Substitutions in a minibinder against the enamine deaminase RidA

The target was the enamine deaminase RidA from Burkholderiales.

Target sequence: MADALPHPKFSSTRRAGPLVFVSGQMAFGTDLRIVGNDVVEQTRTCLEHIERHLSAVGLTRADIVKTTVWLTRVDDFRAFDQAYGGFFEGMTLPSRSTVRADLMLPGALVEIEAIAQIKETQR

Starting minibinder: GLYTREEALAILQRNAEELAEELAREIGLSRPFTVVIEEEDPELGAPGDDDDRVVIFNVFFYDPDQPDEPPWLPISLPIEVRGGRYLLN

Structure prediction before any mutation:
Amino acid sequence: MADALPHPKFSSTRRAGPLVFVSGQMAFGTDLRIVGNDVVEQTRTCLEHIERHLSAVGLTRADIVKTTVWLTRVDDFRAFDQAYGGFFEGMTLPSRSTVRADLMLPGALVEIEAIAQIKETQR
Amino acid sequence: GLYTREEALAILQRNAEELAEELAREIGLSRPFTVVIEEEDPELGAPGDDDDRVVIFNVFFYDPDQPDEPPWLPISLPIEVRGGRYLLN
């Protein structure tokens, strides 16, 4: 019992050279429920979670160079895409994959993972 | 609201145990998952103010009938710390 419990077989955030990988985010609130009823709110929440993971290691949304997006419904694409575009407004856009797939938790409409690049500090 | 670390962990534990009951029913477990929450140590040592930063809480769900198995579906929840207090919505 006093021994360490087994750990999950993946990292939430992983650095590899100049790159930081953030595991897929679903739109959990602090009540540990999927927020909202639509893909727009959930897209914003997924992206904000990614931003917060990156902030914990000193990066911002502008450092994201790649995303992978899982959507449960093709009909959600346009609403997702508009919210996604808003998050990156004014920035160089990351490359992106968008894939239709079922997700692991009830209520989840979208999951997003990201890769960010560490830039050399100026001054 | 803003909470001490102990208050924030208690709130997160309660919320996670509620989710654990729902997940156990969905997959047919006879008992709810055991919930363990850990604050992640920063890997990069990110710069920033000790009182104003983002920390990651990992929420682990262990099957109590298979305690040697890795946890199900860990949730990594980023939490803002402002003035040394933890922001929960």
């Amino acid at each position: 019992m006093a021994d360490a419990l087994p750990h999950p077989k993946f990292s939430s955030t992983r650095r590899a050279g100049p790159l930081v990988f953030v595991s897929g985010q679903m739109a959990f609130g602090t009540d540990l429920r999927i927020v909202g009823n639509d893909v727009v709110e959930q897209t914003r929440t997924c992206l904000e979670h990614i931003e917060r993971h990156l902030s914990a290691v000193g990066l911002t949304r502008a450092d994201i160079v790649k995303t992978t997006v899982w959507l449960t419904r093709v009909d959600d694409f346009r609403a997702f895409d508009q919210a996604y575009g808003g998050f990156f407004e004014g920035m160089t856009l990351p490359s992106r994959s968008t894939v239709r797939a079922d997700l692991m938790l009830p209520g989840a409409l979208v999951e997003i993972e990201a890769i960010a690049q560490i830039k050399e500090t100026q001054r | 609201g803003l909470y001490t670390r102990e208050e924030a962990l208690a709130i997160l534990q309660r919320n996670a145990e509620e989710l654990a009951e729902e997940l156990a029913r969905e997959i047919g477990l006879s008992r709810p998952f055991t919930v363990v929450i850990e604050e992640e140590d920063p890997e990069l040592g990110a710069p920033g103010d000790d009182d104003d930063r983002v920390v990651i809480f990992n929420v682990f769900f262990y099957d109590p009938d298979q305690p040697d198995e890795p946890p199900w579906l860990p949730i990594s929840l980023p939490i803002e710390v402002r003035g040394g207090r933890y922001l929960l919505n």

The structures and binding effects described here, however plausible, were computed and not measured.

The first step, p.Ser76Trp, made the binder more likely to bind, by the model. Serine, on the binder's fourth strand, had only grazed the target's Ser12, Gln25 and His53. Tryptophan lay against target Pro8, Phe10, Ser11 and Ser12 and gained a backbone hydrogen bond to His53, although binder Glu40 lost its bond to Ser12. The broad indole ring probably covered surface that serine could not reach. This became the working design.

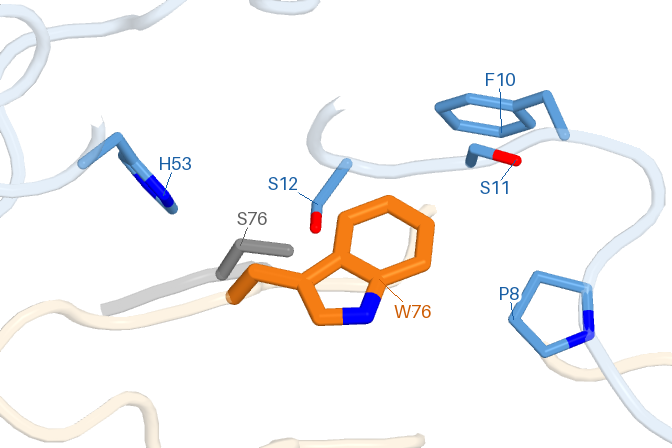
The p.Ser76Trp substitution beside target Pro8, Phe10, Ser11, Ser12 and His53, with the old side chain gray, the new one orange and target residues blue. These views use one predicted model apiece and draw its polar contacts as dashes; the description keeps to bonds found in a majority of the models.

With p.Ile75Ala, the binder underperformed in silico by a wide margin. Isoleucine, also on the fourth strand, had rested against target Phe28, whereas alanine held no steady contact, and binder Trp76 lost its backbone bond to target His53. A methyl group was apparently too small to reach the aromatic ring and steady this stretch. Ile75 was kept.

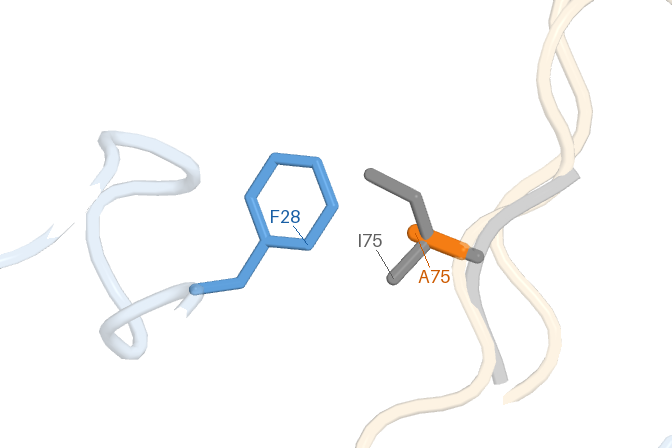
The p.Ile75Ala substitution with target Phe28.

Next, p.Glu26Leu left the binder about as likely to bind, by the model. Both side chains, on the first helix, met target Pro106, so removing the charge altered little. The substitution was not adopted at this step.

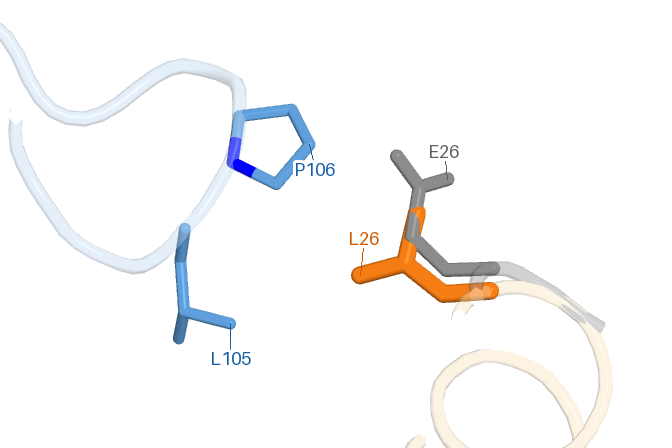
The p.Glu26Leu substitution near target Leu105 and Pro106.

The combination p.Leu44Met/p.Pro67Phe/p.Pro74Val underperformed in silico and was dropped. All three sat in binder loops. Methionine lost leucine's contact with target Val57, and phenylalanine only skimmed target Leu5 and Pro6. Valine kept target Pro8 but lost Phe10, which the proline ring had also covered. The thinner nonpolar contact may have mattered, but no single substitution could be blamed.

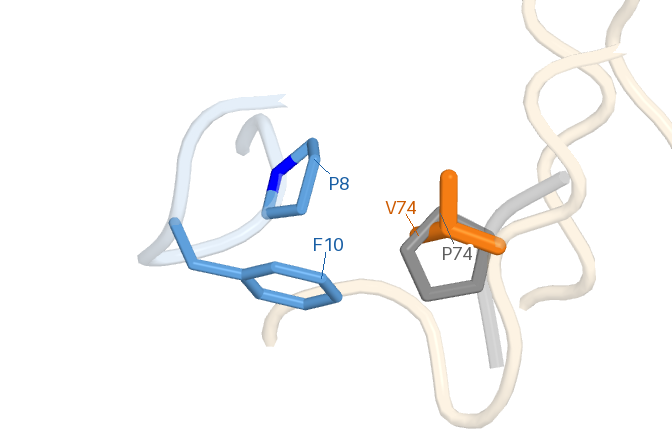
The p.Pro74Val substitution with target Pro8 and Phe10.

By the model, p.Leu73Pro/p.Leu77Val/p.Asn89Asp made binding far less likely. The loop leucine at 73 had leaned on target Met104 and Leu105, while proline merely brushed Phe10. On the fourth strand, valine grazed fewer target residues than Leu77 had, and the terminal aspartate preserved the backbone bond to target Thr30. Binder Trp76 also shifted, losing target Pro8 and its bond to His53. Changing both leucines may have unsettled the strand between them. The working design stood.

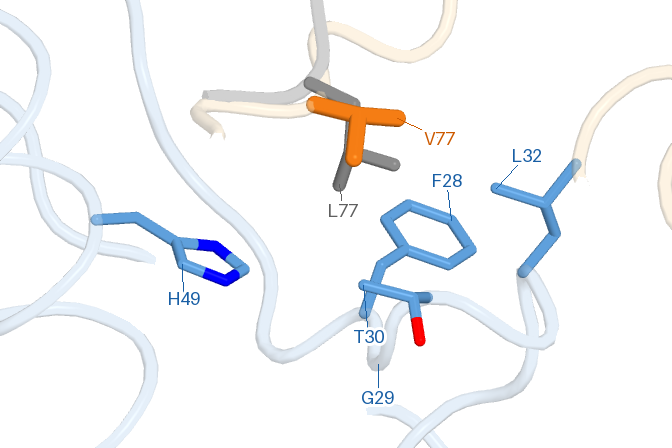
The p.Leu77Val substitution among target Phe28, Gly29, Thr30, Leu32 and His49.

The p.Glu38Gln variant performed about the same in silico and was set aside. Neither side chain, on the second strand, made lasting contact with the target.

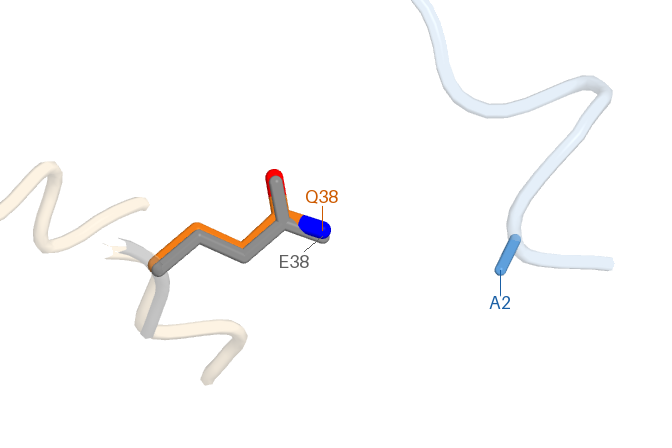
The p.Glu38Gln substitution with target Ala2.

For p.Glu69Leu, the model found binding about equally likely. This loop position only brushed target Pro6 in either form, probably too lightly for a nonpolar side chain to help. Glu69 stayed.

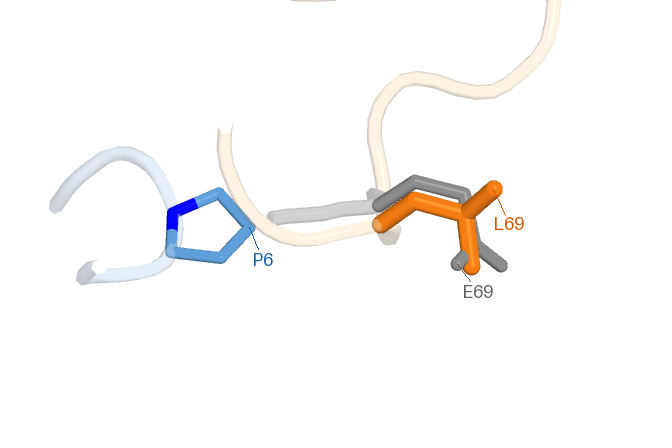
The p.Glu69Leu substitution near target Pro6.

The step p.Glu6Asp/p.Glu26Leu/p.Glu80Ile outperformed the working design in silico and replaced it. Binder position 6, on the first helix, made no steady contact before or after, and Leu26 again met target Pro106. At 80, on the fourth strand, a salt bridge to target Arg52 gave way to nonpolar contact with the same residue, and binder Pro78 gained a backbone hydrogen bond to it. Exposed salt bridges often contribute little, and arginine's aliphatic stem can support a hydrophobic neighbor. Since Leu26 alone had been neutral, Ile80 was a plausible contributor, but it was never tested by itself.

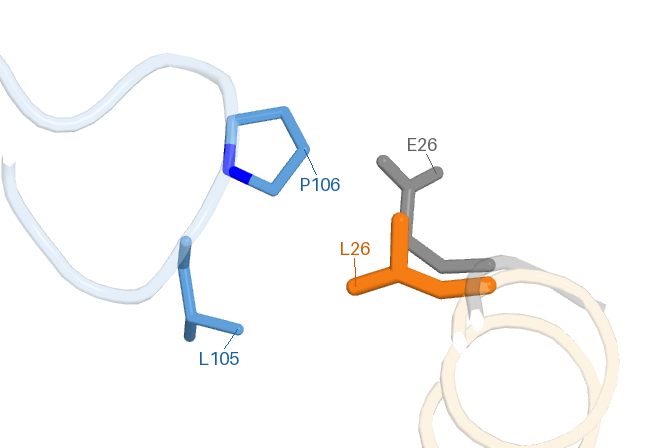
The p.Glu26Leu substitution beside target Leu105 and Pro106.

With p.Glu18Lys/p.Pro74Lys/p.Ile75Val, the binder was much less likely to bind, by the model. Position 18, on the first helix, lost a glancing contact with target Arg33. Lys74 still met target Pro8 and Phe10, and Val75 kept Phe28 and added Leu32, but binder Trp76 lost target Pro8 and Ser11. A flexible lysine and a shorter branched residue may have positioned the tryptophan less well. None was retained.

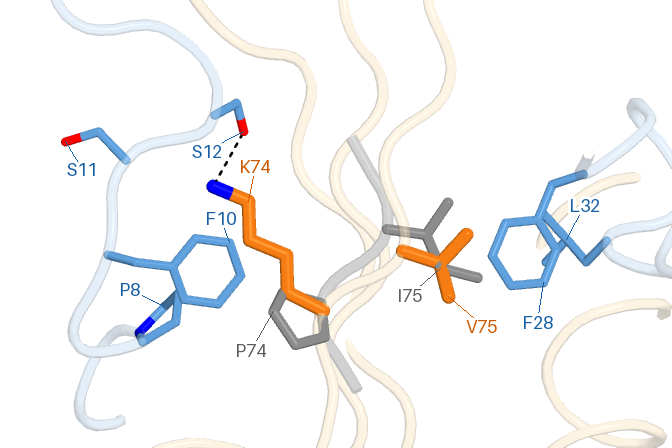
The p.Pro74Lys/p.Ile75Val substitutions with target Pro8, Phe10, Ser11, Ser12, Phe28 and Leu32.

Introducing p.Gly45Leu made no real difference in silico. This loop position had no steady target contact as either residue, and glycine was kept.

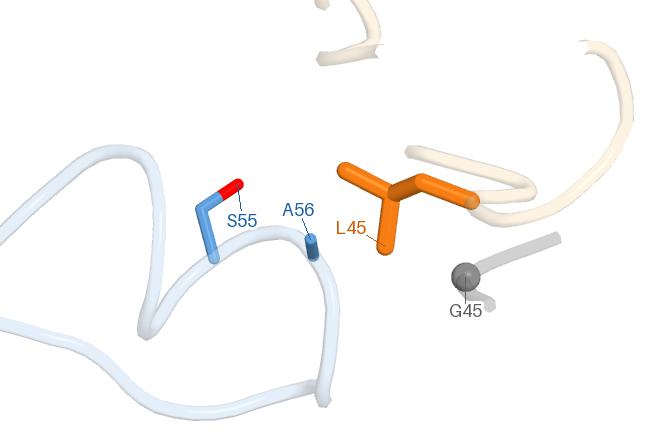
The p.Gly45Leu substitution near target Ser55 and Ala56.

The variant p.Leu19Ile/p.Gly45Gln/p.Tyr62Arg underperformed heavily in silico and was discarded. Ile19, on the first helix, sat more firmly against target Leu32 and Arg33 than leucine had, and Gln45 grazed target Ala56. On the third strand, arginine kept tyrosine's contact with target Leu5 and its hydrogen bond to the Pro6 backbone, but no longer lay against that proline. Binder Trp76 lost its bond to target His53. Aromatic rings pair well with proline, so losing the tyrosine offered one explanation, though it was not isolated.

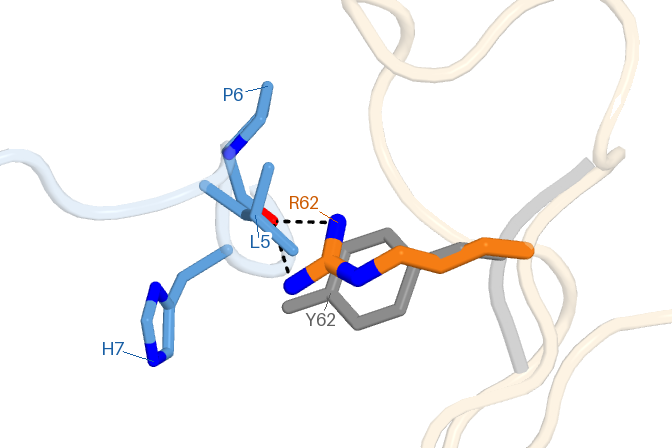
The p.Tyr62Arg substitution with target Leu5, Pro6 and His7.

The model rated p.Leu44Asp/p.Gly45Asp/p.Trp76Ser less likely to bind. The two loop positions held no steady contact before or after. Serine at 76 gave up the contacts from target Pro8 to Ser12 and the bond to His53, returning to a faint touch. This mirrored the first step, although the added negative charges could also have contributed. Trp76 remained.

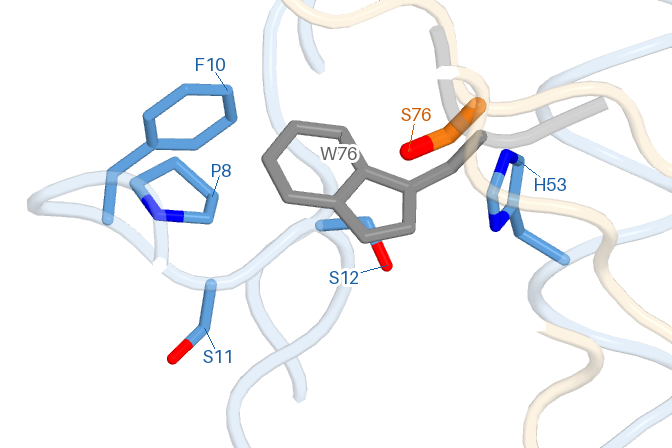
The p.Trp76Ser substitution with target Pro8, Phe10, Ser11, Ser12 and His53.

In silico, p.Tyr62Met/p.Ile75Phe/p.Ile80Glu greatly underperformed the working design. Methionine kept target Pro6 but lost Leu5 and the hydrogen bond. Phe75 reached target Leu105 as well as Phe28. Glu80 restored the salt bridge to target Arg52, while binder Pro78 lost its backbone bond there. The two lost hydrogen bonds may have outweighed the new contacts, and the set was rejected.

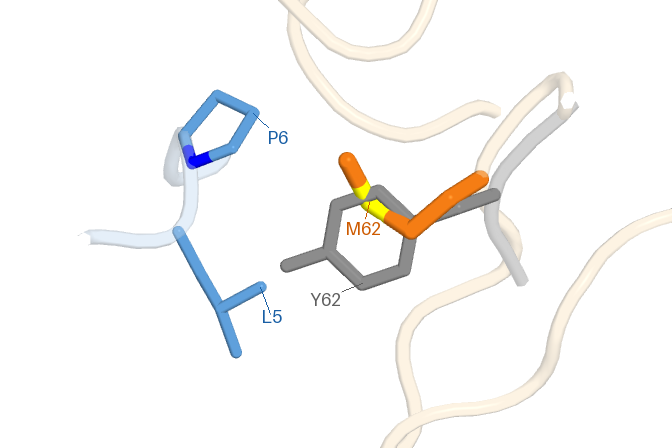
The p.Tyr62Met substitution with target Leu5 and Pro6.

On its own, p.Glu18Lys left binding about as likely as before, by the model, and was not kept. Only the light touch on target Arg33 disappeared. This suggested that the earlier drop involving Lys18 had come mainly from binder positions 74 and 75.

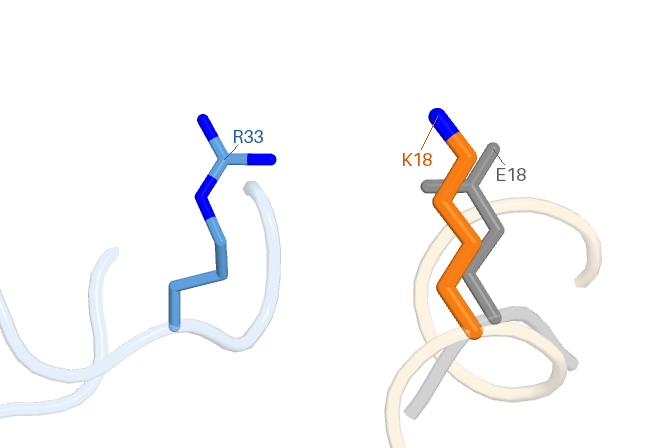
The p.Glu18Lys substitution near target Arg33.

After p.Tyr62Trp/p.Pro67Lys/p.Trp76Arg, the binder was far less likely to bind, by the model. Trp62 reproduced tyrosine's contacts, and Lys67 traded a faint touch on target Pro6 for contact with Leu5. Arg76 met target Phe10 and Ser12 and hydrogen-bonded to the Phe10 backbone, but lost Pro8, Ser11 and the bond to His53. A long, charged side chain was probably a poor replacement for the indole, though the other substitutions could have shared the cost. The working design was unchanged.

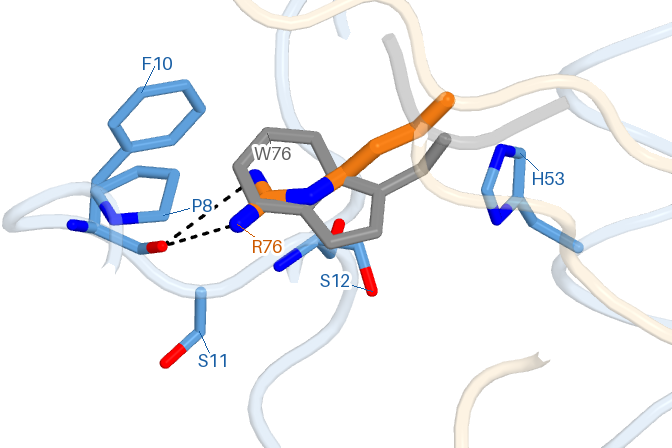
The p.Trp76Arg substitution with target Pro8, Phe10, Ser11, Ser12 and His53.

The step p.Leu26Ala/p.Pro71Ala/p.Pro78Ala underperformed sharply in silico and was not carried forward. Ala26 no longer reached target Pro106. Ala71, in a loop, kept target Pro8 and added a backbone hydrogen bond with Pro6. Ala78 retained target Arg52 and His53 but lost His49. Besides shrinking the contact surface, removing two prolines may have loosened a backbone that their rings had held in shape.

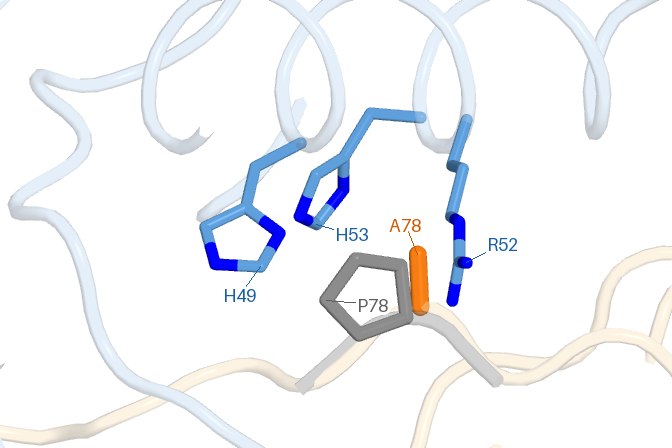
The p.Pro78Ala substitution with target His49, Arg52 and His53.

With p.Glu18Asp, the binder performed much as before in silico. Both acidic residues only skimmed target Arg33, and Glu18 was left in place.

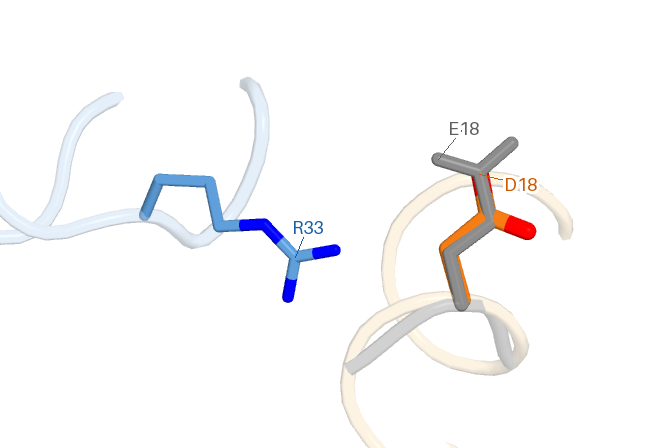
The p.Glu18Asp substitution near target Arg33.

The best design overall carried p.Glu6Asp/p.Glu26Leu/p.Ser76Trp/p.Glu80Ile. By the model, it was far more likely to bind than the starting design, and its interface was predicted with confidence.

Final minibinder: GLYTRDEALAILQRNAEELAEELARLIGLSRPFTVVIEEEDPELGAPGDDDDRVVIFNVFFYDPDQPDEPPWLPIWLPIIVRGGRYLLN

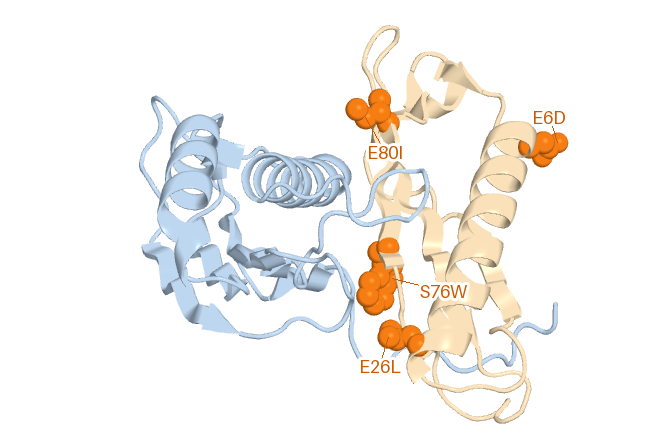
The whole final complex, with the target pale blue, the binder pale orange and the side chains that differ from the start as orange spheres.

The predictions favored a binder built around its fourth strand. The clearest evidence, from single substitutions, was for a large aromatic residue at 76 covering target Pro8 and Phe10 through Ser12, and for isoleucine rather than alanine at 75 against target Phe28. Combined substitutions gave weaker support for binder Pro74 over target Pro8 and Phe10, Pro78 against target His49, Arg52 and His53, and nonpolar Ile80 beside target Arg52. They also favored a residue like Tyr62, able both to cover target Leu5 and Pro6 and to hydrogen-bond to the backbone there. Binder Asn15 and Asn89 bonded to target Thr30, and Glu22 paired with target Arg33, but the value of those contacts was not isolated.

The changes to avoid, on these predictions, were shrinking binder positions 75 or 76 and, less certainly, putting a charge at 62, 74 or 76 or replacing the prolines and leucines between 71 and 78. Single substitutions at binder positions 18, 26, 38, 45 and 69 made little predicted difference.